Biochemist: The target is a bacterial RidA family protein: MRREKVSSPSPWEHQYAYCRARRVGPMVFVAGTVAVDESGQVVGAGDVAEQARFIFRKIAAALRQCDAELADVVRTRMYLRDISQLDAVGAVHAEVFRDIVPVATGVEVSGLAGEGVDIEIEVDAVVSADPVFG

The starting nanobody, numbered sequentially along its chain, is: QVQLVESGGGLVQAGGSLRLSCAASGFTFSKAAMAWYRQAPGKEREWVAAINGATGIARYADSVKGRFTISRDNAKNTVYLQMNSLKPEDTAVYYCNVGLRPLFDSGGVYWGQGTQVTVSA

Computed backbone of the complex, before any changes:
């Protein structure tokens, strides 16, 4: 069974024993992702929809490192600082997943790591062996 | 603003030792994690060692375990890498980096400019 680990450059991975993404056979798990760029700045501060768009770009990049893509996503989990913004996040989710239609969770949380971070998203993907997908 | 300045690189013969330093500023050192990475010519950057600023717990890549020691001086905001029993395959540019918080994705990591280590046969 295929077993892979995608690492990030974070020194915390070695301290807390985690990685960016794992692939186990056809299954891919992408770690919780926030809208923080490589320089440490929040992309879309004060704009949860822009944060969600950036997050899905980061998730897509992580999936590609596991030979997967957004079309393989079967589950999204979205952790919001403010549930009143769920409709804004839902609109972005619809744009990204219109023909993919994963199961989804959106909930409010009391805290997220990082100043100005309004949403964190994790996904599970399954890479199909169906001949239609190749 | 976060700054990391590596020093201590140089040319050394196999079996020798070097001590690298990474002077840090612009963040709370005791709340961060820091690491050393290296990049050899034509290869991907690879992790070498990491240290938790609060606990002092160190972790090492298998290729350097027993030969390299990472340590810190919180009063000077400096991380060290003591490299003993050096081999030609340790030749690389060595970079320090810092993660200011445990973010479970790739964001919030800062890098130094690197210092060259060359180990001759």
């Amino acid at each position: 069974m295929r077993r892979e680990k995608v690492s990030s450059p974070s020194p915390w991975e070695h301290q807390y024993a985690y990685c960016r993404a794992r692939r186990v056979g056809p299954m891919v798990f992408v770690a919780g992702t926030v809208a923080v760029d490589e320089s440490g700045q929040v992309v879309g501060a004060g704009d949860v929809a822009e944060q969600a768009r950036f997050i899905f770009r980061k998730i897509a990049a992580a999936l590609r490192q596991c030979d997967a893509e957004l079309a393989d996503v079967v589950r999204t989990r979205m952790y919001l600082r403010d549930i009143s913004q769920l409709d804004a996040v839902g609109a972005v989710h619809a744009e990204v997943f219109r023909d993919i239609v994963p199961v989804a969770t959106g909930v409010e949380v009391s805290g997220l790591a990082g100043e100005g971070v309004d949403i964190e998203i994790e996904v599970d993907a399954v890479v199909s062996a169906d001949p239609v997908f190749g | 603003q976060v700054q990391l300045v590596e020093s201590g690189g140089g040319l050394v013969q196999a079996g020798g030792s070097l001590r690298l330093s990474c002077a840090a500023s612009g963040f709370t050192f005791s709340k961060a994690a820091m690491a050393w990475y290296r990049q050899a010519p034509g290869k991907e950057r690879e992790w070498v060692a990491a240290i938790n600023g609060a606990t002092g717990i160190a972790r090492y890549a298998d290729s350097v375990k027993g030969r390299f020691t990472i340590s810190r001086d919180n009063a000077k905001n400096t991380v060290y890498l003591q490299m003993n029993s050096l081999k030609p395959e340790d030749t690389a540019v060595y970079y320090c980096n810092v993660g200011l918080r445990p973010l479970f994705d790739s964001g919030g990591v800062y890098w130094g400019q690197g210092t060259q280590v060359t180990v001759s046969a």

Structural biologist: All structures and binding effects here are computed by a model, not measured.

Biochemist: The first round is R101E in the binder's CDR3, where Arg101 makes a backbone hydrogen bond to target Trp12. Is the binder stickier?

Structural biologist: No, it is predicted to be about equally sticky. Glu101 keeps that bond and adds one to the backbone of target Gly114, to no evident benefit. The start remains the reference.

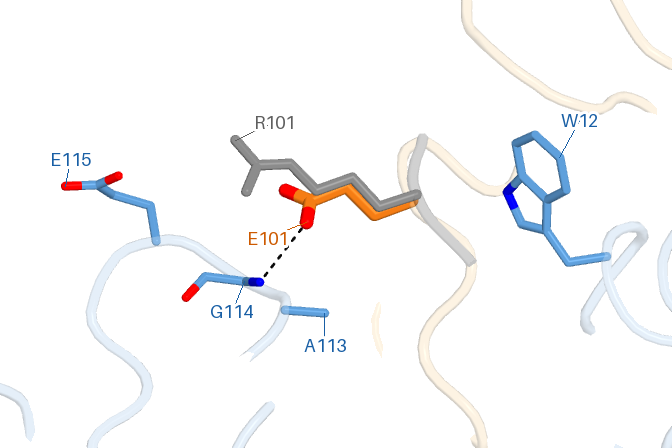
R101E beside target Trp12 and Gly114, with the old side chain gray, the new one orange and target residues blue. These views use one predicted model apiece and draw its polar contacts as dashes; the description keeps to bonds found in a majority of the models.

Biochemist: Gly99 in CDR3 also bonds to target Trp12 through its backbone. Would G99Y be a step backward?

Structural biologist: Yes, predicted binding worsens sharply. No reliable bound arrangement emerges, perhaps because the ring has no room.

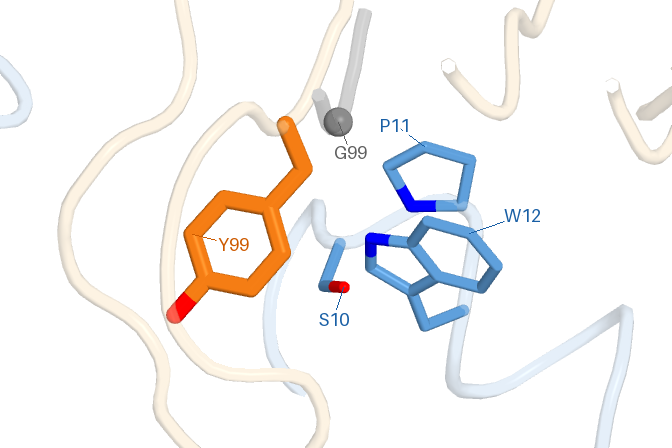
G99Y with target Ser10, Pro11 and Trp12.

Biochemist: And your verdict on G99F, at the same glycine?

Structural biologist: A major hindrance in the model, again without a trustworthy placement. Phenylalanine lacks tyrosine's hydroxyl, so bulk is the likelier problem.

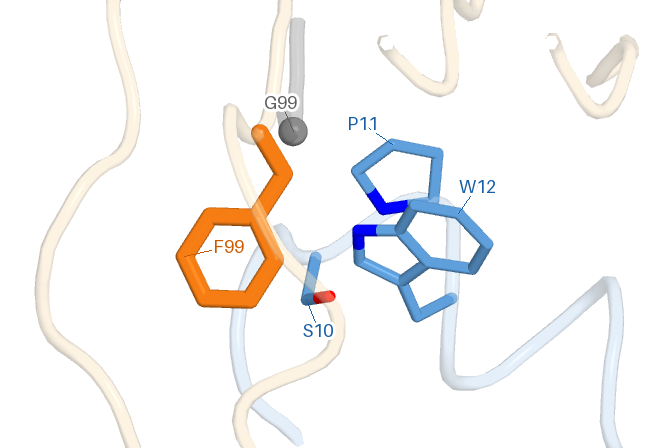
G99F with target Ser10, Pro11 and Trp12.

Biochemist: Leu100 in CDR3 only grazes target Trp12. Is L100Q an improvement?

Structural biologist: No, predicted binding is neither better nor worse. Glutamine is just as peripheral, so polarity probably matters little here.

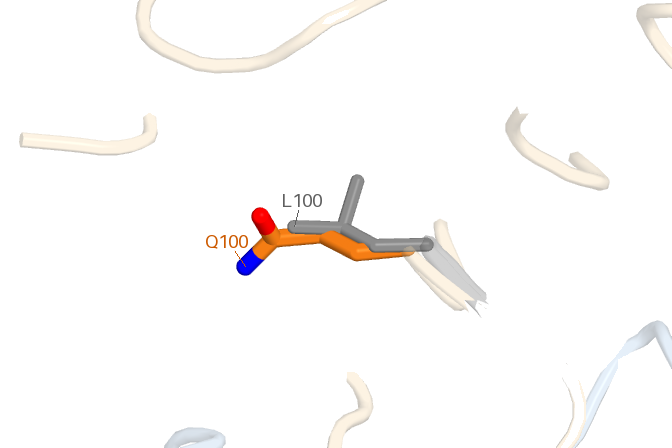
L100Q, with no target residue near enough to draw.

Biochemist: Asp105 in CDR3 meets target Arg20 and Thr33, bonds to Val34's backbone and forms a salt bridge with Lys58. How would D105Q shift binding?

Structural biologist: It would probably not shift. Gln105 loses the salt bridge but rests against target Arg20 and Ala31, with a backbone hydrogen bond to Lys58. Neighboring contacts rearrange, which may compensate.

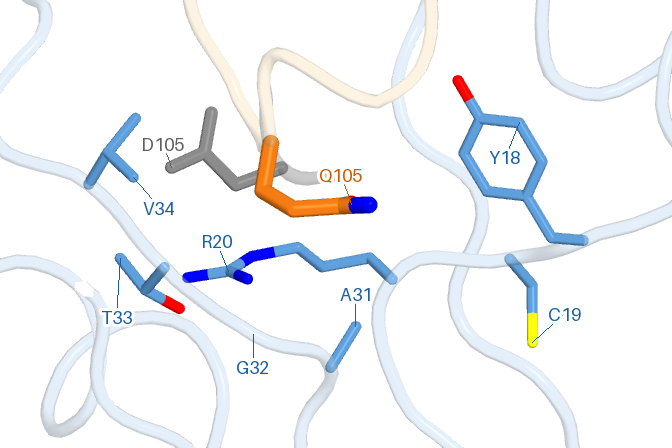
D105Q with target Arg20, Ala31, Thr33 and Val34.

Biochemist: Back at Arg101, with its bond to target Trp12, does R101Q make the binder stickier?

Structural biologist: No, about the same in the prediction. The bond survives, as suits a contact made by the main chain, though binder Leu103 loses its bond to target Tyr18.

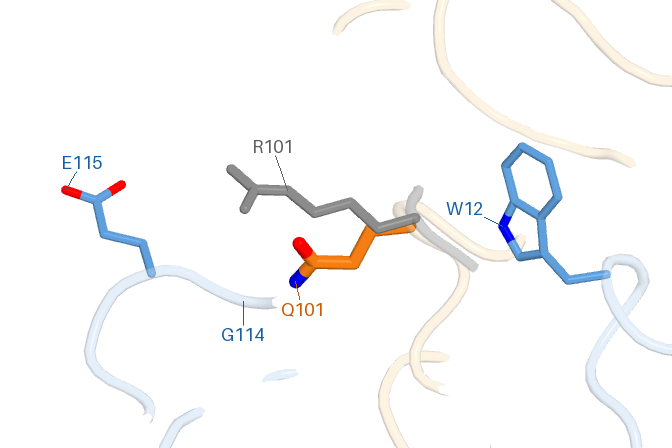
R101Q with target Trp12, Gly114 and Glu115.

Biochemist: Met34 in CDR1 just brushes target Pro11. Would M34A be a setback?

Structural biologist: No, the model has it standing still. Alanine brushes Pro11 too, so the longer side chain apparently offers the target little.

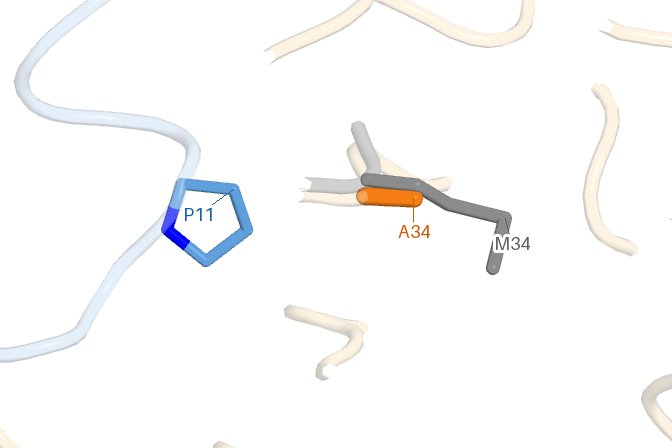
M34A with target Pro11.

Biochemist: Leu103 in CDR3 lies against target Val36 and Ala113, its backbone bonded to Tyr18. Is L103Y a help or a hindrance?

Structural biologist: A predicted help, and it becomes the reference. Tyr103 keeps those contacts and also reaches target Val34 and Gly114. The broad ring likely covers this largely nonpolar patch more fully.

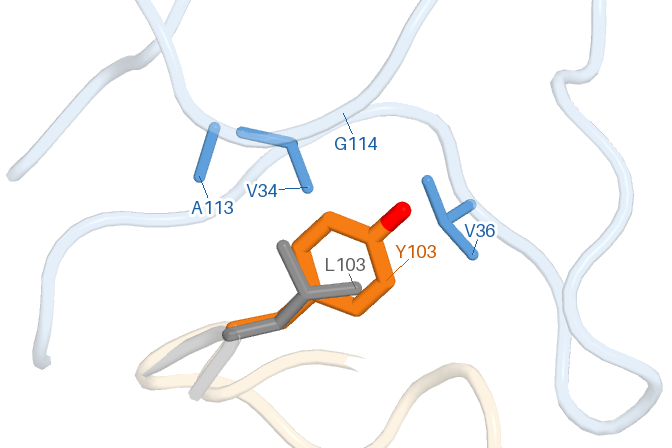
L103Y with target Val34, Val36, Ala113 and Gly114.

Biochemist: Gly107 in CDR3 skims target Val36, Asp37 and Lys58. Does G107A improve binding?

Structural biologist: Yes, a computed improvement, so the reference now carries both replacements. The methyl settles against target Val36, and binder Ser106 gains a hydrogen bond to target Glu13. Alanine may both fill a small gap and steady the loop.

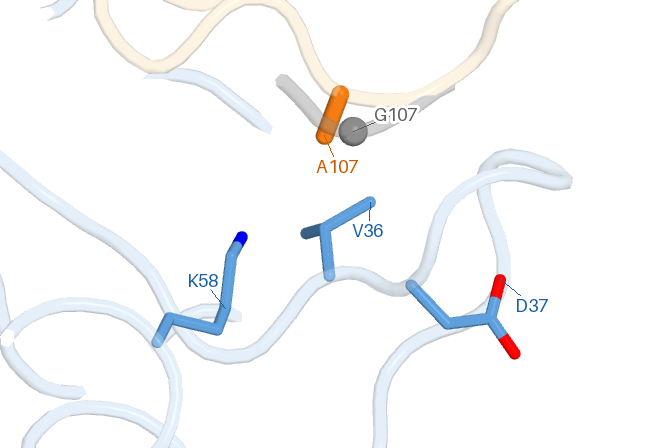
G107A with target Val36, Asp37 and Lys58.

Biochemist: Ala33 in CDR1 sits against target Pro11 and Trp12. What would A33V do to binding?

Structural biologist: It would likely weaken. Valine additionally touches target Gln15, but its branched side chain may crowd an already snug site.

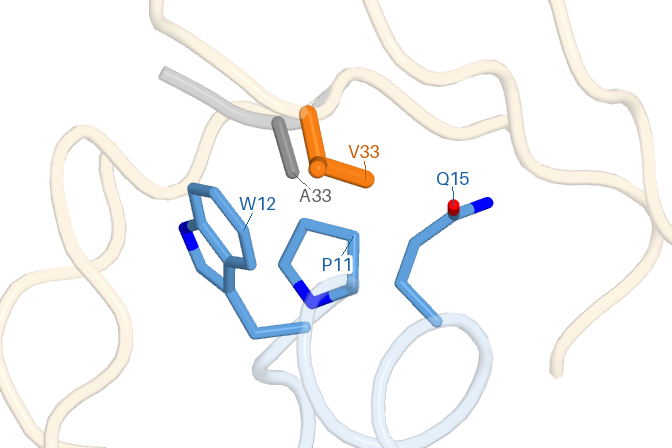
A33V with target Pro11, Trp12 and Gln15.

Biochemist: Lys31 in CDR1 hardly meets target Trp12. Does K31W add stickiness?

Structural biologist: No, predicted stickiness stays about level. Even tryptophan scarcely reaches Trp12, suggesting this position is too remote to use a large ring.

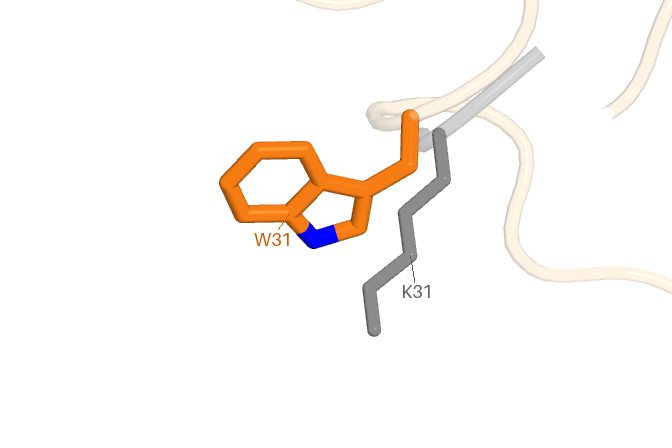
K31W, with no target residue within drawing range.

Biochemist: Pro102 in CDR3 nestles against target Trp12 and Tyr16. Would P102T be a step backward?

Structural biologist: Yes, modelled binding worsens. Threonine keeps both contacts and adds target Tyr18, but binder Phe104 loses Tyr16. Proline's rigid ring probably holds the loop in shape among these aromatics.

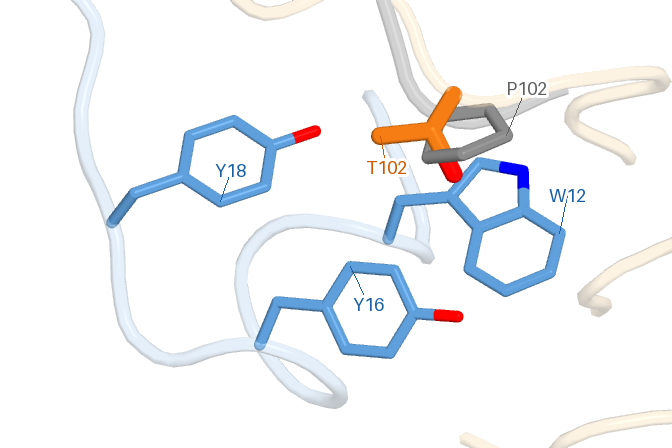
P102T with target Trp12, Tyr16 and Tyr18.

Biochemist: What is your verdict on G99V, at the glycine bonded to target Trp12?

Structural biologist: A severe hindrance, as predicted by the model. Valine keeps the bond and presses against target Ser10, Pro11 and Trp12. Together with the aromatic variants, this suggests the site needs glycine's tiny size or backbone freedom.

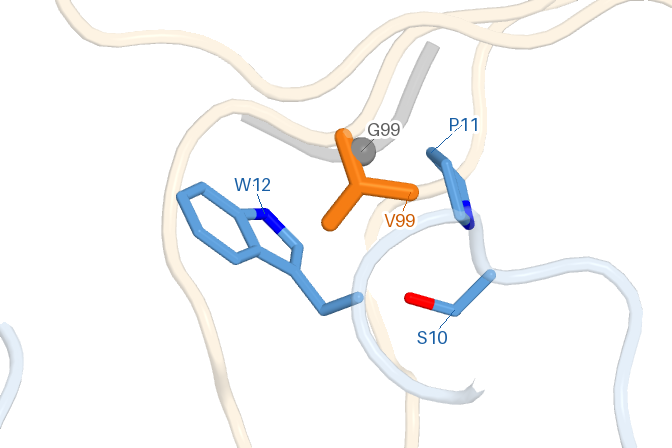
G99V with target Ser10, Pro11 and Trp12.

Biochemist: Ala50 in CDR2 now lightly touches target Pro11, His14 and Gln15. Is A50T an improvement?

Structural biologist: No, neither better nor worse by prediction. Threonine sits closer to Pro11 and His14, while binder Phe104 loses target Tyr16, so the effects may cancel.

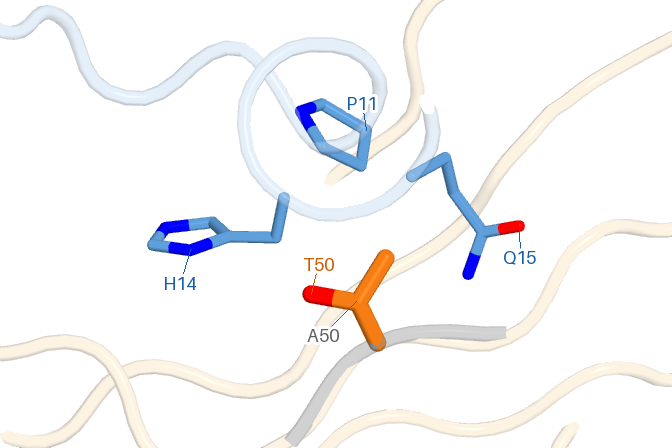
A50T with target Pro11, His14 and Gln15.

Biochemist: Tyr103 covers target Val34, Val36 and Gly114 and bonds to Tyr18. How would Y103H shift binding?

Structural biologist: It would probably weaken greatly. Histidine keeps the bond and both valines but loses Gly114, and contacts elsewhere in CDR3 drop away. A smaller, more polar ring seems ill suited to this patch.

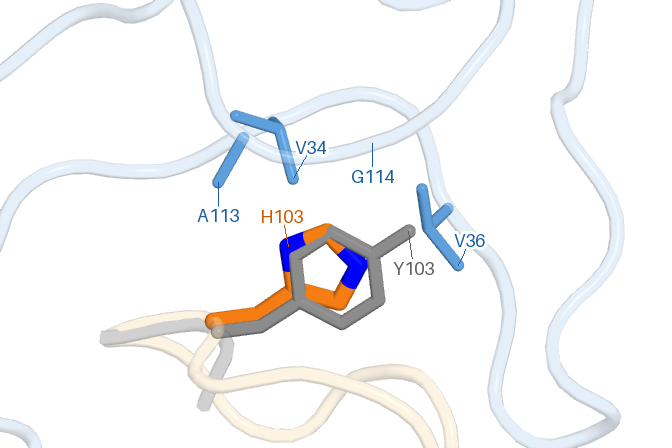
Y103H with target Val34, Val36, Ala113 and Gly114.

Biochemist: Ser106 in CDR3 hydrogen-bonds to target Ser8 and Glu13. Does S106Q make the binder stickier?

Structural biologist: No, less sticky in the model. Glutamine trades those bonds for one to target Arg20, probably being too long to fit where serine's hydroxyl sits.

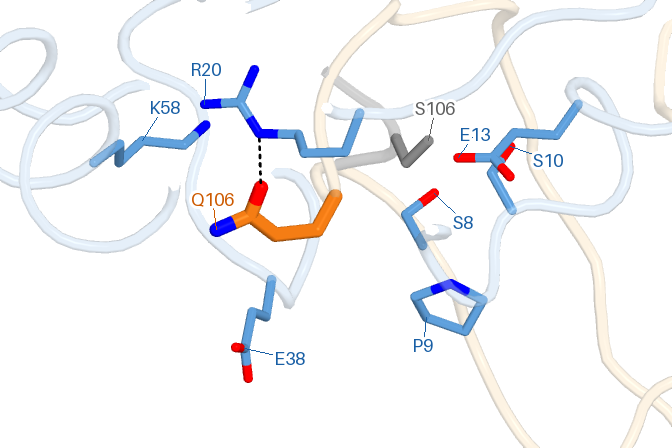
S106Q with target Ser8, Glu13 and Arg20.

Biochemist: Arg101 still bonds to target Trp12. With Tyr103 and Ala107 in place, would R101E be a step backward?

Structural biologist: No, a predicted step forward, and the new reference. Glu101 keeps the bond and leans on target Gly114, while binder Tyr37 gains a hydrogen bond to target His14. The contacts don't clearly explain the gain, but this replacement was neutral earlier, so its value seems to depend on the surrounding loop.

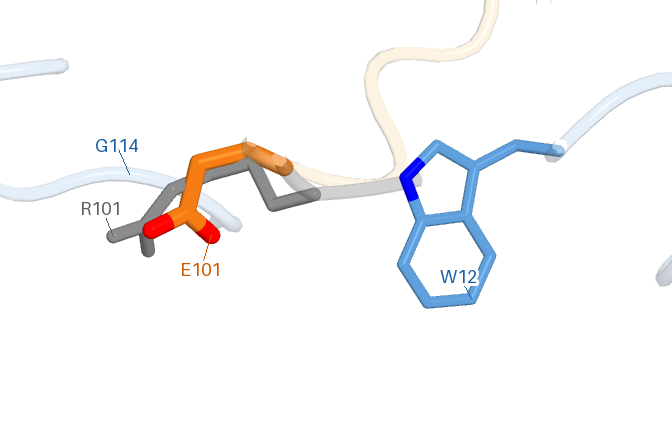
R101E with target Trp12 and Gly114.

Biochemist: Val109 in CDR3 rests on target Ser10. Does V109G help or hinder?

Structural biologist: It is expected to hinder. Glycine leaves Ser10 and only grazes target Glu38, while binder Tyr37 and Asn97 lose their bonds to the backbone of target Pro9. Valine likely braces this part of the interface.

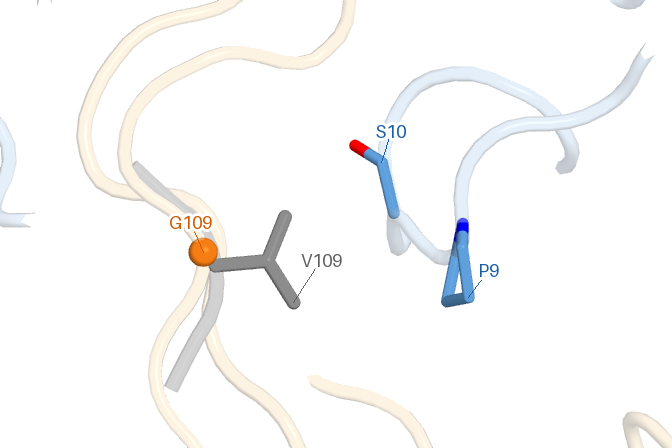
V109G with target Pro9 and Ser10.

Biochemist: Which design comes out best overall?

Structural biologist: The one with R101E+L103Y+G107A, predicted to bind far better than the start, with a confidently modelled interface: QVQLVESGGGLVQAGGSLRLSCAASGFTFSKAAMAWYRQAPGKEREWVAAINGATGIARYADSVKGRFTISRDNAKNTVYLQMNSLKPEDTAVYYCNVGLEPYFDSAGVYWGQGTQVTVSA

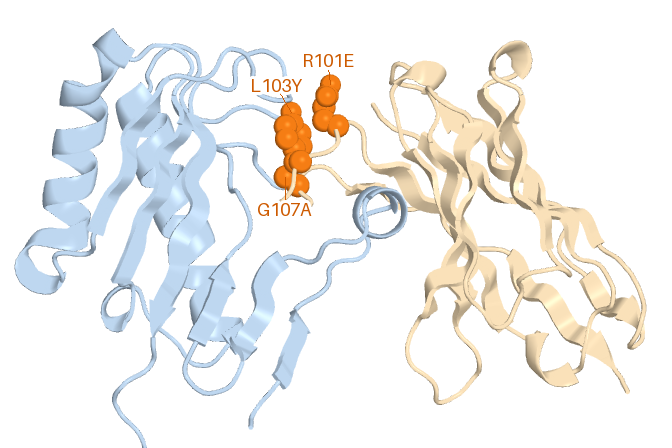
The final complex, with the target pale blue, the binder pale orange and side chains that differ from the start as orange spheres.

Biochemist: What does this target want from a binder?

Structural biologist: The predictions favor a close fit around the target's Pro9 to Tyr18 stretch: binder Gly99 and Ala33 kept small, Pro102 against the aromatics, and Val109 on target Ser10. Binder Tyr37, Trp47, Asn97, Phe104, Trp111 and CDR2 also line this stretch, though their contacts go largely untested.

On the target's Val34, Val36 and Gly114 patch, they favor tyrosine at binder position 103, with alanine at 107 beside Val36. Short, polar Ser106 suits target Ser8 and Glu13, and Glu101 is favored in the remodelled loop. The salt bridge from binder Asp105 looks dispensable in the starting design, and positions 31, 34, 50 and 100 tolerate the replacements tried.

The predictions argue against bulk at 99 or 33, histidine at 103, a long side chain at 106, and giving up Pro102 or Val109. Extra contacts alone are no guarantee of better predicted binding.